A glutamate on a helix of coenzyme PQQ synthesis protein D (PqqD), from Eubacteriales, draws both charged and uncharged side chains of a designed nanobody around it. Every structure here, and every change in binding, comes from computation and not from experiment.

The target sequence is: MIRKDLTIRYACGSYWIISTDVHLCTDASYHAPVMTNEAGYHIWNCLKKHFSIEETAETISGLYHISYENALQDTKEFILLLKQNGCMEEL

The starting nanobody is: QVQLVESGGGSVQAGGSLRLSCAASGSGLIFLYMGWYRQAPGKQRELVAAINNGGGARYADFVKGRFTISRDNAKNTVYLQMNSLKPEDTAVYYCKAIAVDPEDLGNVYLYWGQGTQVTVSS

Predicted structure:
Amino acid sequence: MIRKDLTIRYACGSYWIISTDVHLCTDASYHAPVMTNEAGYHIWNCLKKHFSIEETAETISGLYHISYENALQDTKEFILLLKQNGCMEEL
Amino acid sequence: QVQLVESGGGSVQAGGSLRLSCAASGSGLIFLYMGWYRQAPGKQRELVAAINNGGGARYADFVKGRFTISRDNAKNTVYLQMNSLKPEDTAVYYCKAIAVDPEDLGNVYLYWGQGTQVTVSS
Repeated sequence: MIRKDLTIRYACGSYWIISTDVHLCTDASYHAPVMTNEAGYHIWNCLKKHFSIEETAETISGLYHISYENALQDTKEFILLLKQNGCMEEL
Repeated sequence: QVQLVESGGGSVQAGGSLRLSCAASGSGLIFLYMGWYRQAPGKQRELVAAINNGGGARYADFVKGRFTISRDNAKNTVYLQMNSLKPEDTAVYYCKAIAVDPEDLGNVYLYWGQGTQVTVSS
């Protein structure tokens, strides 16, 4: 589950995951924007709509005409990026 | 409003064949993924076969080459050709689709059909 205080913005040729919660700026695990690309943006949108990892991979495979297995790997890598940067809810 | 309309279900003896169809009614969306799932009484719904809009198909292990999925992108219709049917294939078969708004590819939607009964007698 992606943290509810996060949003994604396009800027300077890339997508950026940023926090908009200025009232609770005490989370030391997330102080800088996280850069991603267009594929990451689409994975983000799927996860925000509560698609499963499998449903996200199905979406990505259709958007980019790649195999389901490659799209699943991309989805898992993006989720790992989110976890490593404190973007996931702790439960 | 998008609706998925399944057809082609029915009763058949073991070893027989059936062809399921699922047409997406309503328009304005790009259907990225269409697939078939099944649910037997007392069991969880499980994937049977799926195909993306580029033609990449995948199948559950229990299919073992007996079923073939295909789609007609112009009609937004997915087909499941089921050959060598077994009594354990008896289930309600559901169509599932994932679609995207061509004006905003970040807007994705998930749809389920109402299901069609497949019954395979021994």

Numbering runs sequentially along each chain, with no antibody scheme. The glutamate is target Glu58, which forms salt bridges with binder Arg58 and Lys96 and a hydrogen bond with binder Tyr33. Nearby, binder Leu32 rests against target Thr59, Gly62 and Leu63, while the CDR3 loop reaches target Lys49, Phe51 and Glu55. All substitutions are in the binder, and each variant is built on and compared with the incumbent, the best design so far.

In the computational screen, N53L is predicted to weaken binding greatly. Binder Asn53, in CDR2, only grazes target Gly62 and His65, yet with leucine no reliable complex emerges. Such light contact explains little, though a polar amide may suit the neighbouring histidine better than a hydrocarbon does.

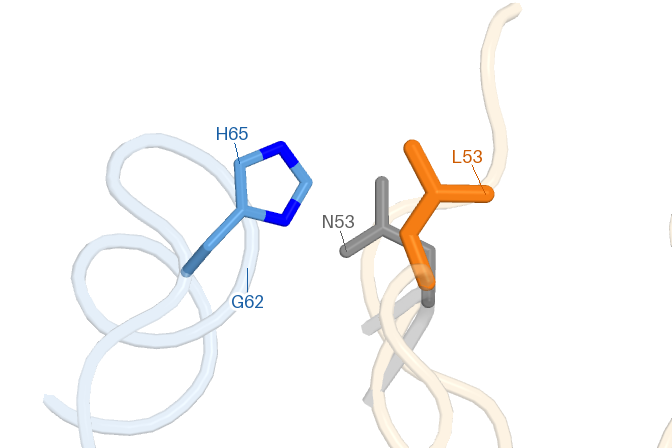
N53L is shown beside target Gly62 and His65, with the old side chain gray, the new one orange and target residues blue. The close-ups each come from a single predicted structure, whose polar contacts are dashed; the text counts only contacts that most of the models share.

Swapping in N52L+N53Y+D104A is expected to leave a far weaker binder, without a dependable pose. The CDR2 asparagines skim target Ser61, Gly62, His65 and Ile66, and binder Asp104 brushes target Tyr41. Bulkier side chains may crowd the helix end, but the three effects cannot be separated.

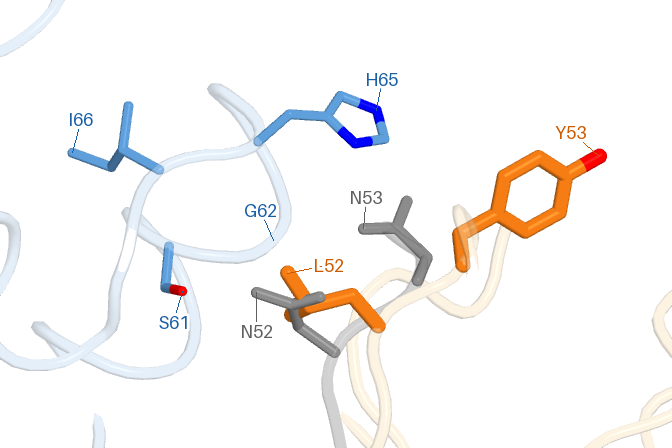
N52L and N53Y are shown with target Ser61, Gly62, His65 and Ile66.

As I read the prediction, G54D+V108D is a heavy loss for binding, and the binder's placement becomes uncertain. Binder Gly54 lies near target His65, while Val108 in CDR3 leans on target Phe51 and hydrogen-bonds to Lys49 through its backbone. A carboxylate against an aromatic face is plausibly costly, although losing the flexible glycine could also matter.

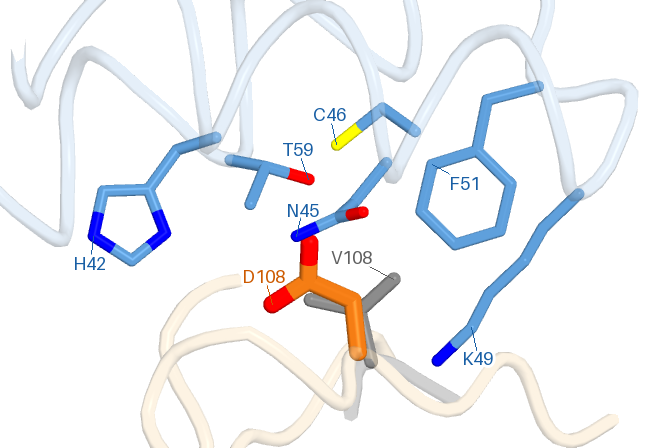
V108D is shown among target His42, Asn45, Cys46, Lys49, Phe51 and Thr59.

Modelled engagement of the target by N52R+G106Q+L110P wanes sharply, leaving no trustworthy complex. Binder Asn52 and Gly106 touch the target only lightly, the latter at Tyr41, His42 and Asn45, and both become much longer. Proline replaces a leucine that lies against target Phe51 and Glu55, and may distort CDR3. Any of these could be responsible.

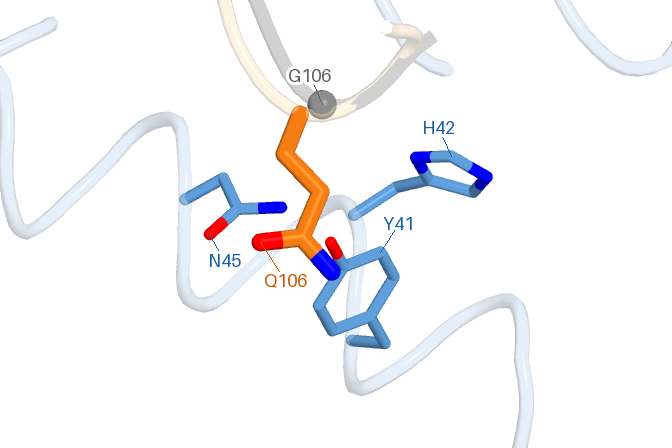
G106Q, overlaid on the incumbent's pose, is shown with target Tyr41, His42 and Asn45.

The screen predicts that L32Y+Y33R weakens binding severely. With no settled pose, only the old contacts can guide us. In CDR1, Leu32 fills the space over target Gly62, between Thr59 and Leu63, where tyrosine may be too large. Arginine at 33 might seem a natural partner for target Glu58, but that carboxylate already has positive neighbours.

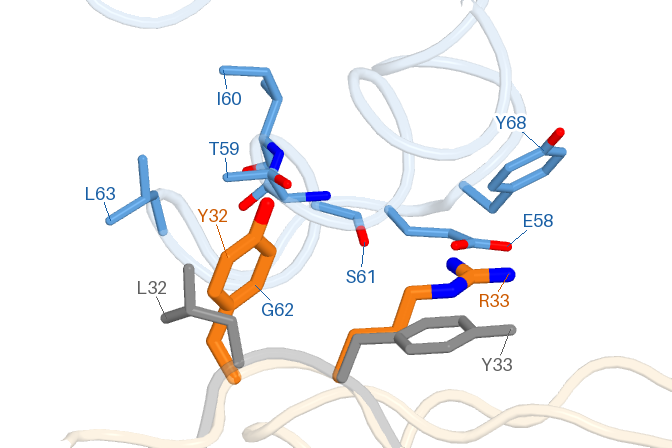
L32Y and Y33R, overlaid on the incumbent's pose, are shown with target Glu58 through Leu63 and Tyr68.

Swapping in L32I should, by prediction, leave about as good a binder. Isoleucine covers the same target Thr59, Gly62 and Leu63. Binder Val100 and Val108 pick up target Leu63 and Thr59 respectively, while binder Ile98 leaves target Glu55. The patch seems to accept either aliphatic shape, and the incumbent keeps leucine.

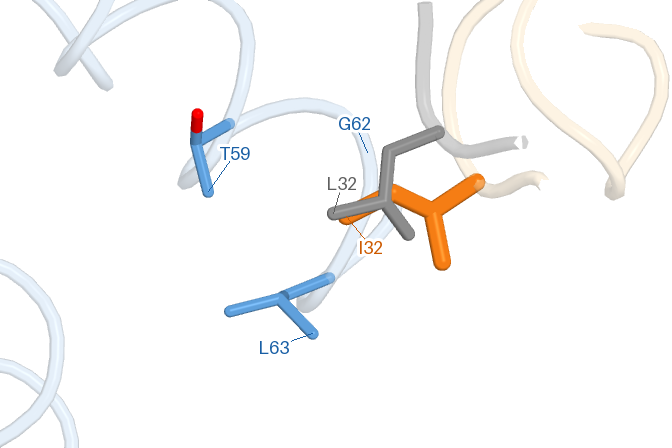
L32I is shown against target Thr59, Gly62 and Leu63.

L32R+G54L+N107D looks like a major loss for predicted binding, with no credible arrangement of the chains. Arginine brings charge to the largely nonpolar patch under binder Leu32, and leucine adds bulk near target His65. Binder Asn107 only brushes target Lys49, and whatever attraction aspartate offers that lysine does not rescue the combination.

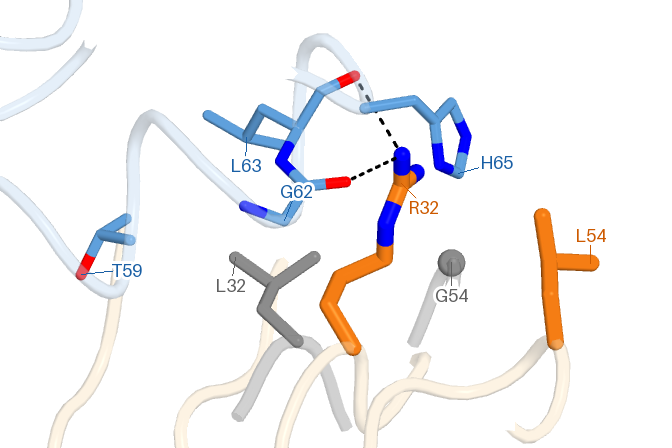
L32R and G54L are shown with target Thr59, Gly62, Leu63 and His65.

Computed engagement by the L105P variant persists essentially unchanged. Leucine and proline alike make only glancing contact with target His42, so this CDR3 side chain probably contributes little. The substitution is not kept.

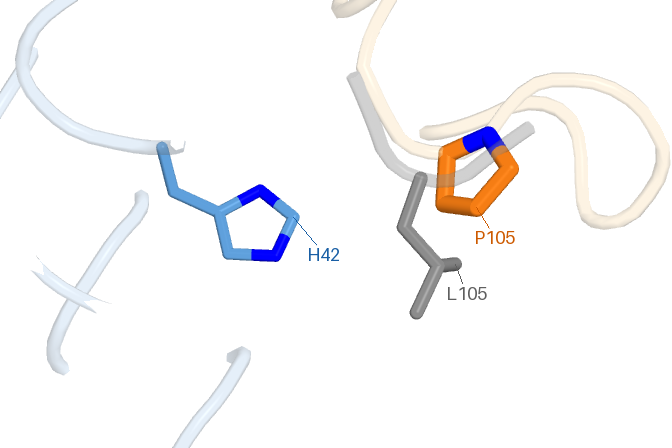
L105P is shown near target His42.

L32S+N52G is predicted to weaken binding drastically, and the model finds no convincing pose. Serine gives up most of the leucine surface that covers target Thr59, Gly62 and Leu63, while glycine removes the amide near target Ser61 and Ile66. Shrinking this pair appears no safer than enlarging it, though neither change is isolated.

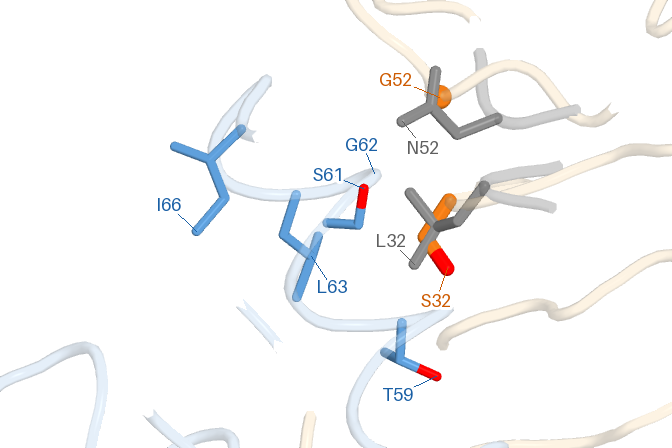
L32S and N52G are shown with target Thr59, Ser61, Gly62, Leu63 and Ile66.

Swapping in P102A+G106A is expected to give a stronger binder. Position 102 has no lasting target contact before or after. At 106, glycine merely skirts target Tyr41, His42 and Asn45, whereas alanine settles against Tyr41. A methyl meeting an aromatic ring is the visible gain, but removing proline could also help the loop. Both substitutions enter the new incumbent.

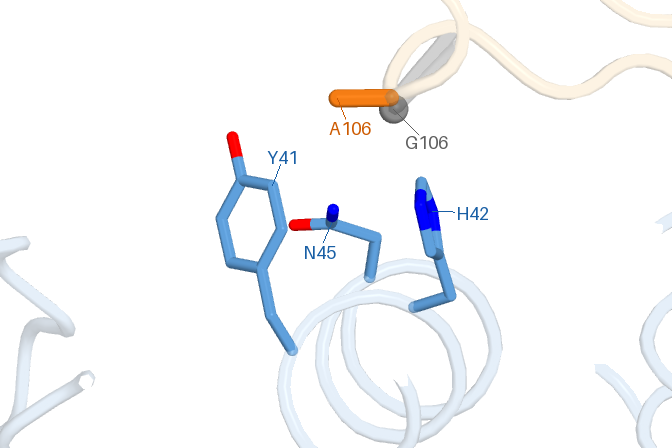
G106A is shown with target Tyr41, His42 and Asn45.

I read R58K+A106S as a loss for predicted binding. Binder Lys58 preserves the arginine's salt bridge to target Glu58 and its contact with Tyr68. Ser106 still meets target Tyr41, and binder Val100 gains target Leu63. The contacts therefore do not explain the decline, although the flat guanidinium and the nonpolar methyl may each suit a tyrosine better than their replacements.

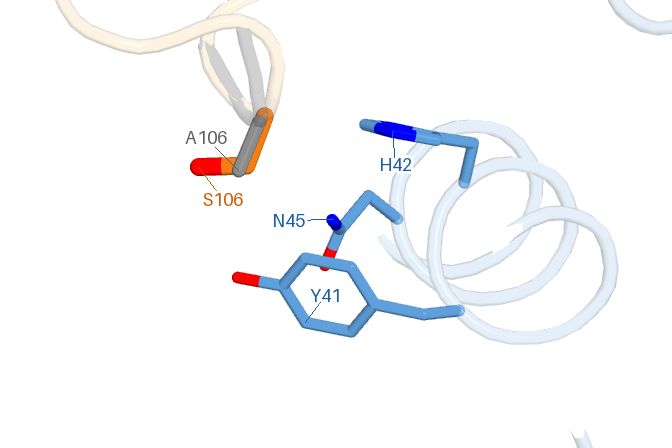
A106S is shown with target Tyr41, His42 and Asn45.

Modelled engagement by the Y33T variant holds roughly steady. In the incumbent, binder Tyr33 simply lies against target Glu58; threonine does so too and hydrogen-bonds to its backbone. Binder Lys96 gains a salt bridge to target Glu55 and Val100 reaches target Leu63, but binder Asn53 loses a hydrogen bond it has by now formed to target His65. The aromatic ring seems dispensable, though it stays.

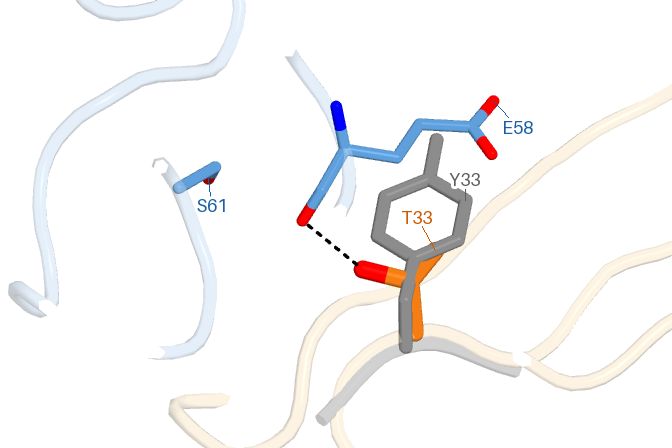
Y33T is shown with target Glu58 and Ser61.

In the screen, V108P is predicted to strengthen binding. Proline retains the backbone hydrogen bond to target Lys49 and the contact with Phe51, and trades Cys46 for Thr59. Binder Leu110 leaves Phe51, but farther away binder Tyr33 meets target Ser61, and binder Asn52 gains hydrogen bonds to Ser61 and the Ile66 backbone. The rigid ring may steady CDR3 and seat the whole nanobody better. This variant becomes the incumbent.

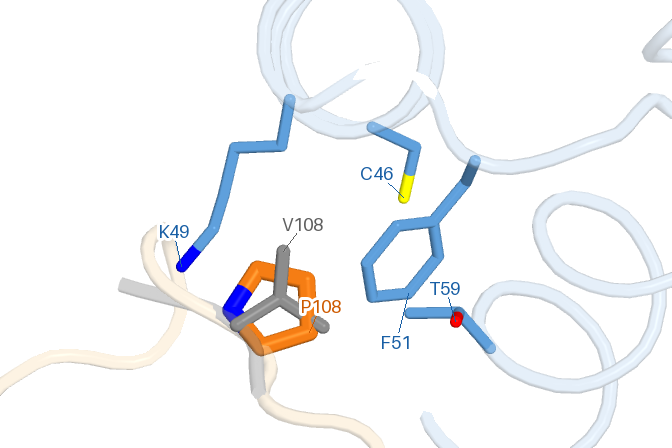
V108P is shown with target Cys46, Lys49, Phe51 and Thr59.

Swapping in L29R+A99S+P108V is expected to leave a weaker binder. Positions 29 and 99 make no consistent target contact in either form. Valine at 108 touches target Cys46, Lys49 and Phe51, but gives up Thr59 and the backbone bond to Lys49. Binder Asn52 also loses its new hydrogen bonds, and regained contacts at target Glu55 and Phe51 apparently do not compensate. Since this largely reverses the preceding gain, the reversion is the likeliest cause.

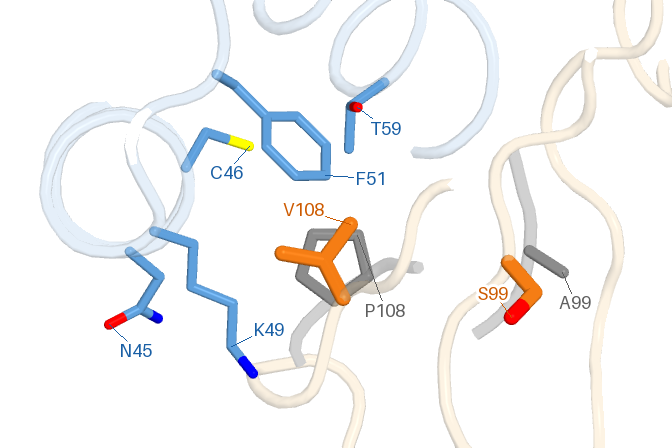
P108V and A99S are shown with target Asn45, Cys46, Lys49, Phe51 and Thr59.

To my eye, G56F+A99S+E103D is a gain for predicted binding. Binder Gly56 has no stable target contact, whereas phenylalanine spreads across the target loop of His65, Ile66 and Ser67. Binder Asn52 nestles against target Ser61 and Gly62, while binder Tyr33 and Ile98 let go of Ser61 and Glu55 respectively. Positions 99 and 103 remain out of steady contact, so the newly covered surface is the probable, though unisolated, source of the gain. All three substitutions join the incumbent.

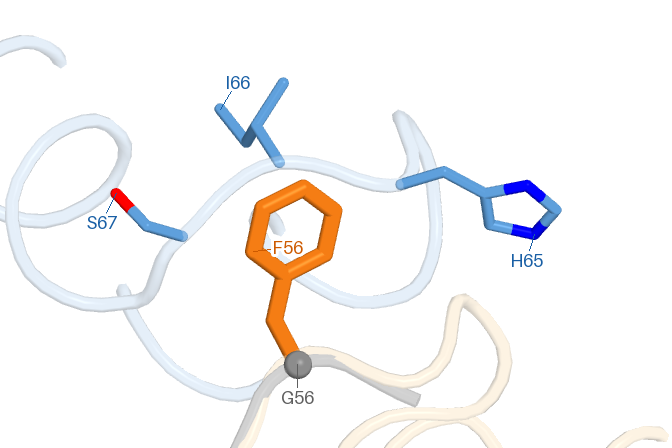
G56F is shown against target His65, Ile66 and Ser67.

Computed engagement by the N52Y variant falls steeply. Binder Asn52 hydrogen-bonds to the side chain of target Ser61 and the backbones of Ser61 and Ile66. Tyrosine forfeits these bonds and lies against target Glu58, Ser61 and Tyr68, while binder Arg58 loses its salt bridge and Ile98 its contact with Glu58. New contacts at target Asn45, Phe51 and His65 do not make up for this. A compact amide seems to fit here, consistent with the decline of the variants carrying leucine, arginine or glycine.

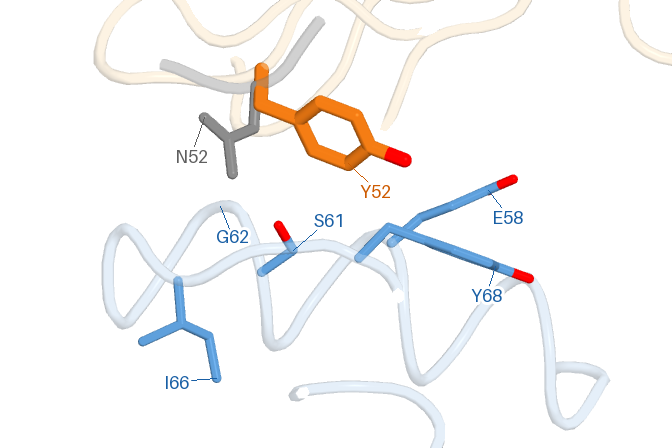
N52Y is shown with target Glu58, Ser61, Gly62, Ile66 and Tyr68.

Y33P+N53D+P108G is predicted to weaken binding. Binder Pro33 still touches target Glu58, and Asp53 keeps the asparagine's contact with target Gly62 and hydrogen bond to His65. Gly108 preserves the backbone bond to target Lys49 but no longer covers Phe51 or Thr59. Binder Lys96 and Ile98 also shift from target Glu58 toward Glu55. Losing the ring at 108 is a plausible cause, though the other substitutions may contribute.

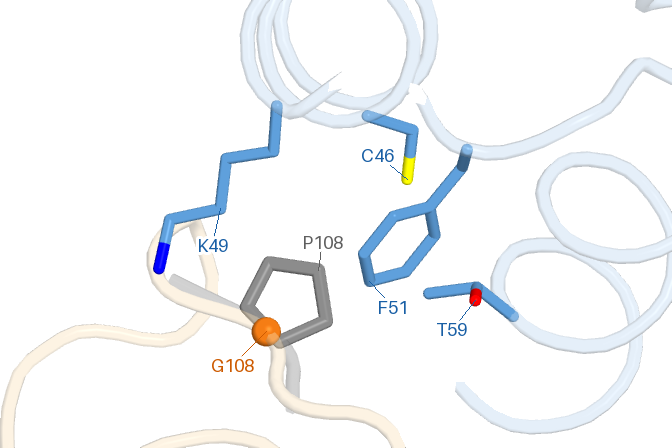
P108G is shown with target Cys46, Lys49, Phe51 and Thr59.

Swapping in Y33N+L105S+Y109Q is expected to leave an about equally good binder. Binder Asn33 maintains contact with target Glu58, Ser105 adds a backbone hydrogen bond to target His42, and position 109 stays on the fringe of target Lys49 and Phe51. Binder Lys96 gains target Glu55 and Leu110 regains Phe51. Added contacts evidently need not bring a net benefit, and the incumbent stands.

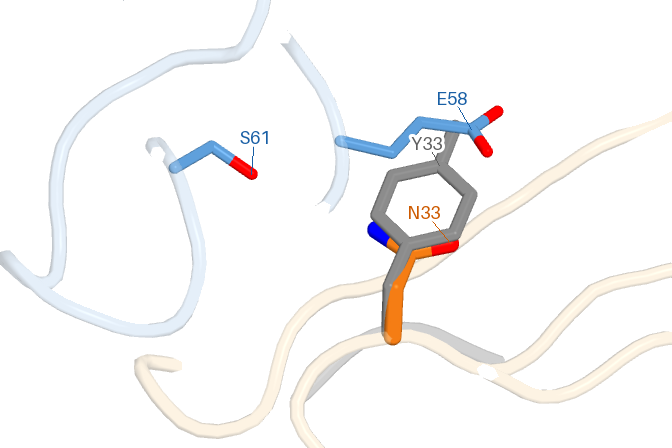
Y33N is shown with target Glu58 and Ser61.

The best design overall carries G56F+A99S+P102A+E103D+G106A+V108P. It is predicted to bind far better than the starting nanobody, and its interface is modelled with confidence.

Its sequence is: QVQLVESGGGSVQAGGSLRLSCAASGSGLIFLYMGWYRQAPGKQRELVAAINNGGFARYADFVKGRFTISRDNAKNTVYLQMNSLKPEDTAVYYCKAISVDADDLANPYLYWGQGTQVTVSS

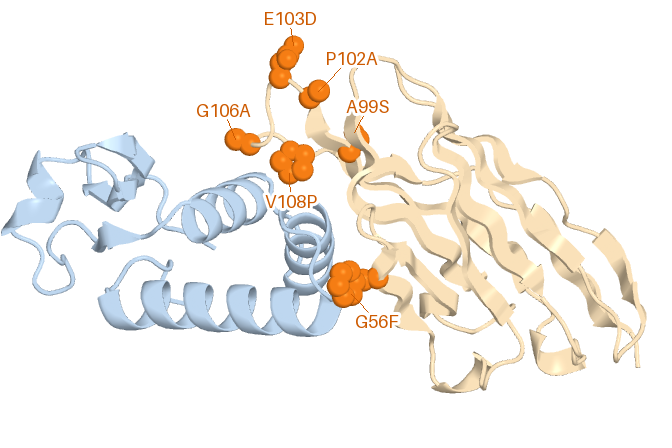
The whole final complex is shown with the target pale blue, the binder pale orange and side chains that differ from the start as orange spheres.

For this target, the predictions favor a binder that surrounds Glu58, here with salt bridges from Arg58 and Lys96, a hydrogen bond from framework Tyr37 and nonpolar contact from Ile98. They favor leucine or isoleucine at binder position 32, over target Thr59, Gly62 and Leu63. In CDR2 they favor asparagine at 52 for target Ser61 and the Ile66 backbone, a small hydrogen-bonding residue at 53 for target His65, and probably an aromatic ring at 56 across the adjoining loop. In CDR3 they favor proline at 108 against target Phe51 and Thr59, with its backbone bonded to Lys49, and probably alanine at 106 against target Tyr41. Positions 33, 105 and 109 appear more forgiving.

The clearest things to avoid are leucine at 53 and tyrosine at 52. On the less direct evidence of combined substitutions, the predictions also disfavor bulky, charged or small polar residues at 32, replacing Gly54, aspartate or glycine at 108, and proline at 110.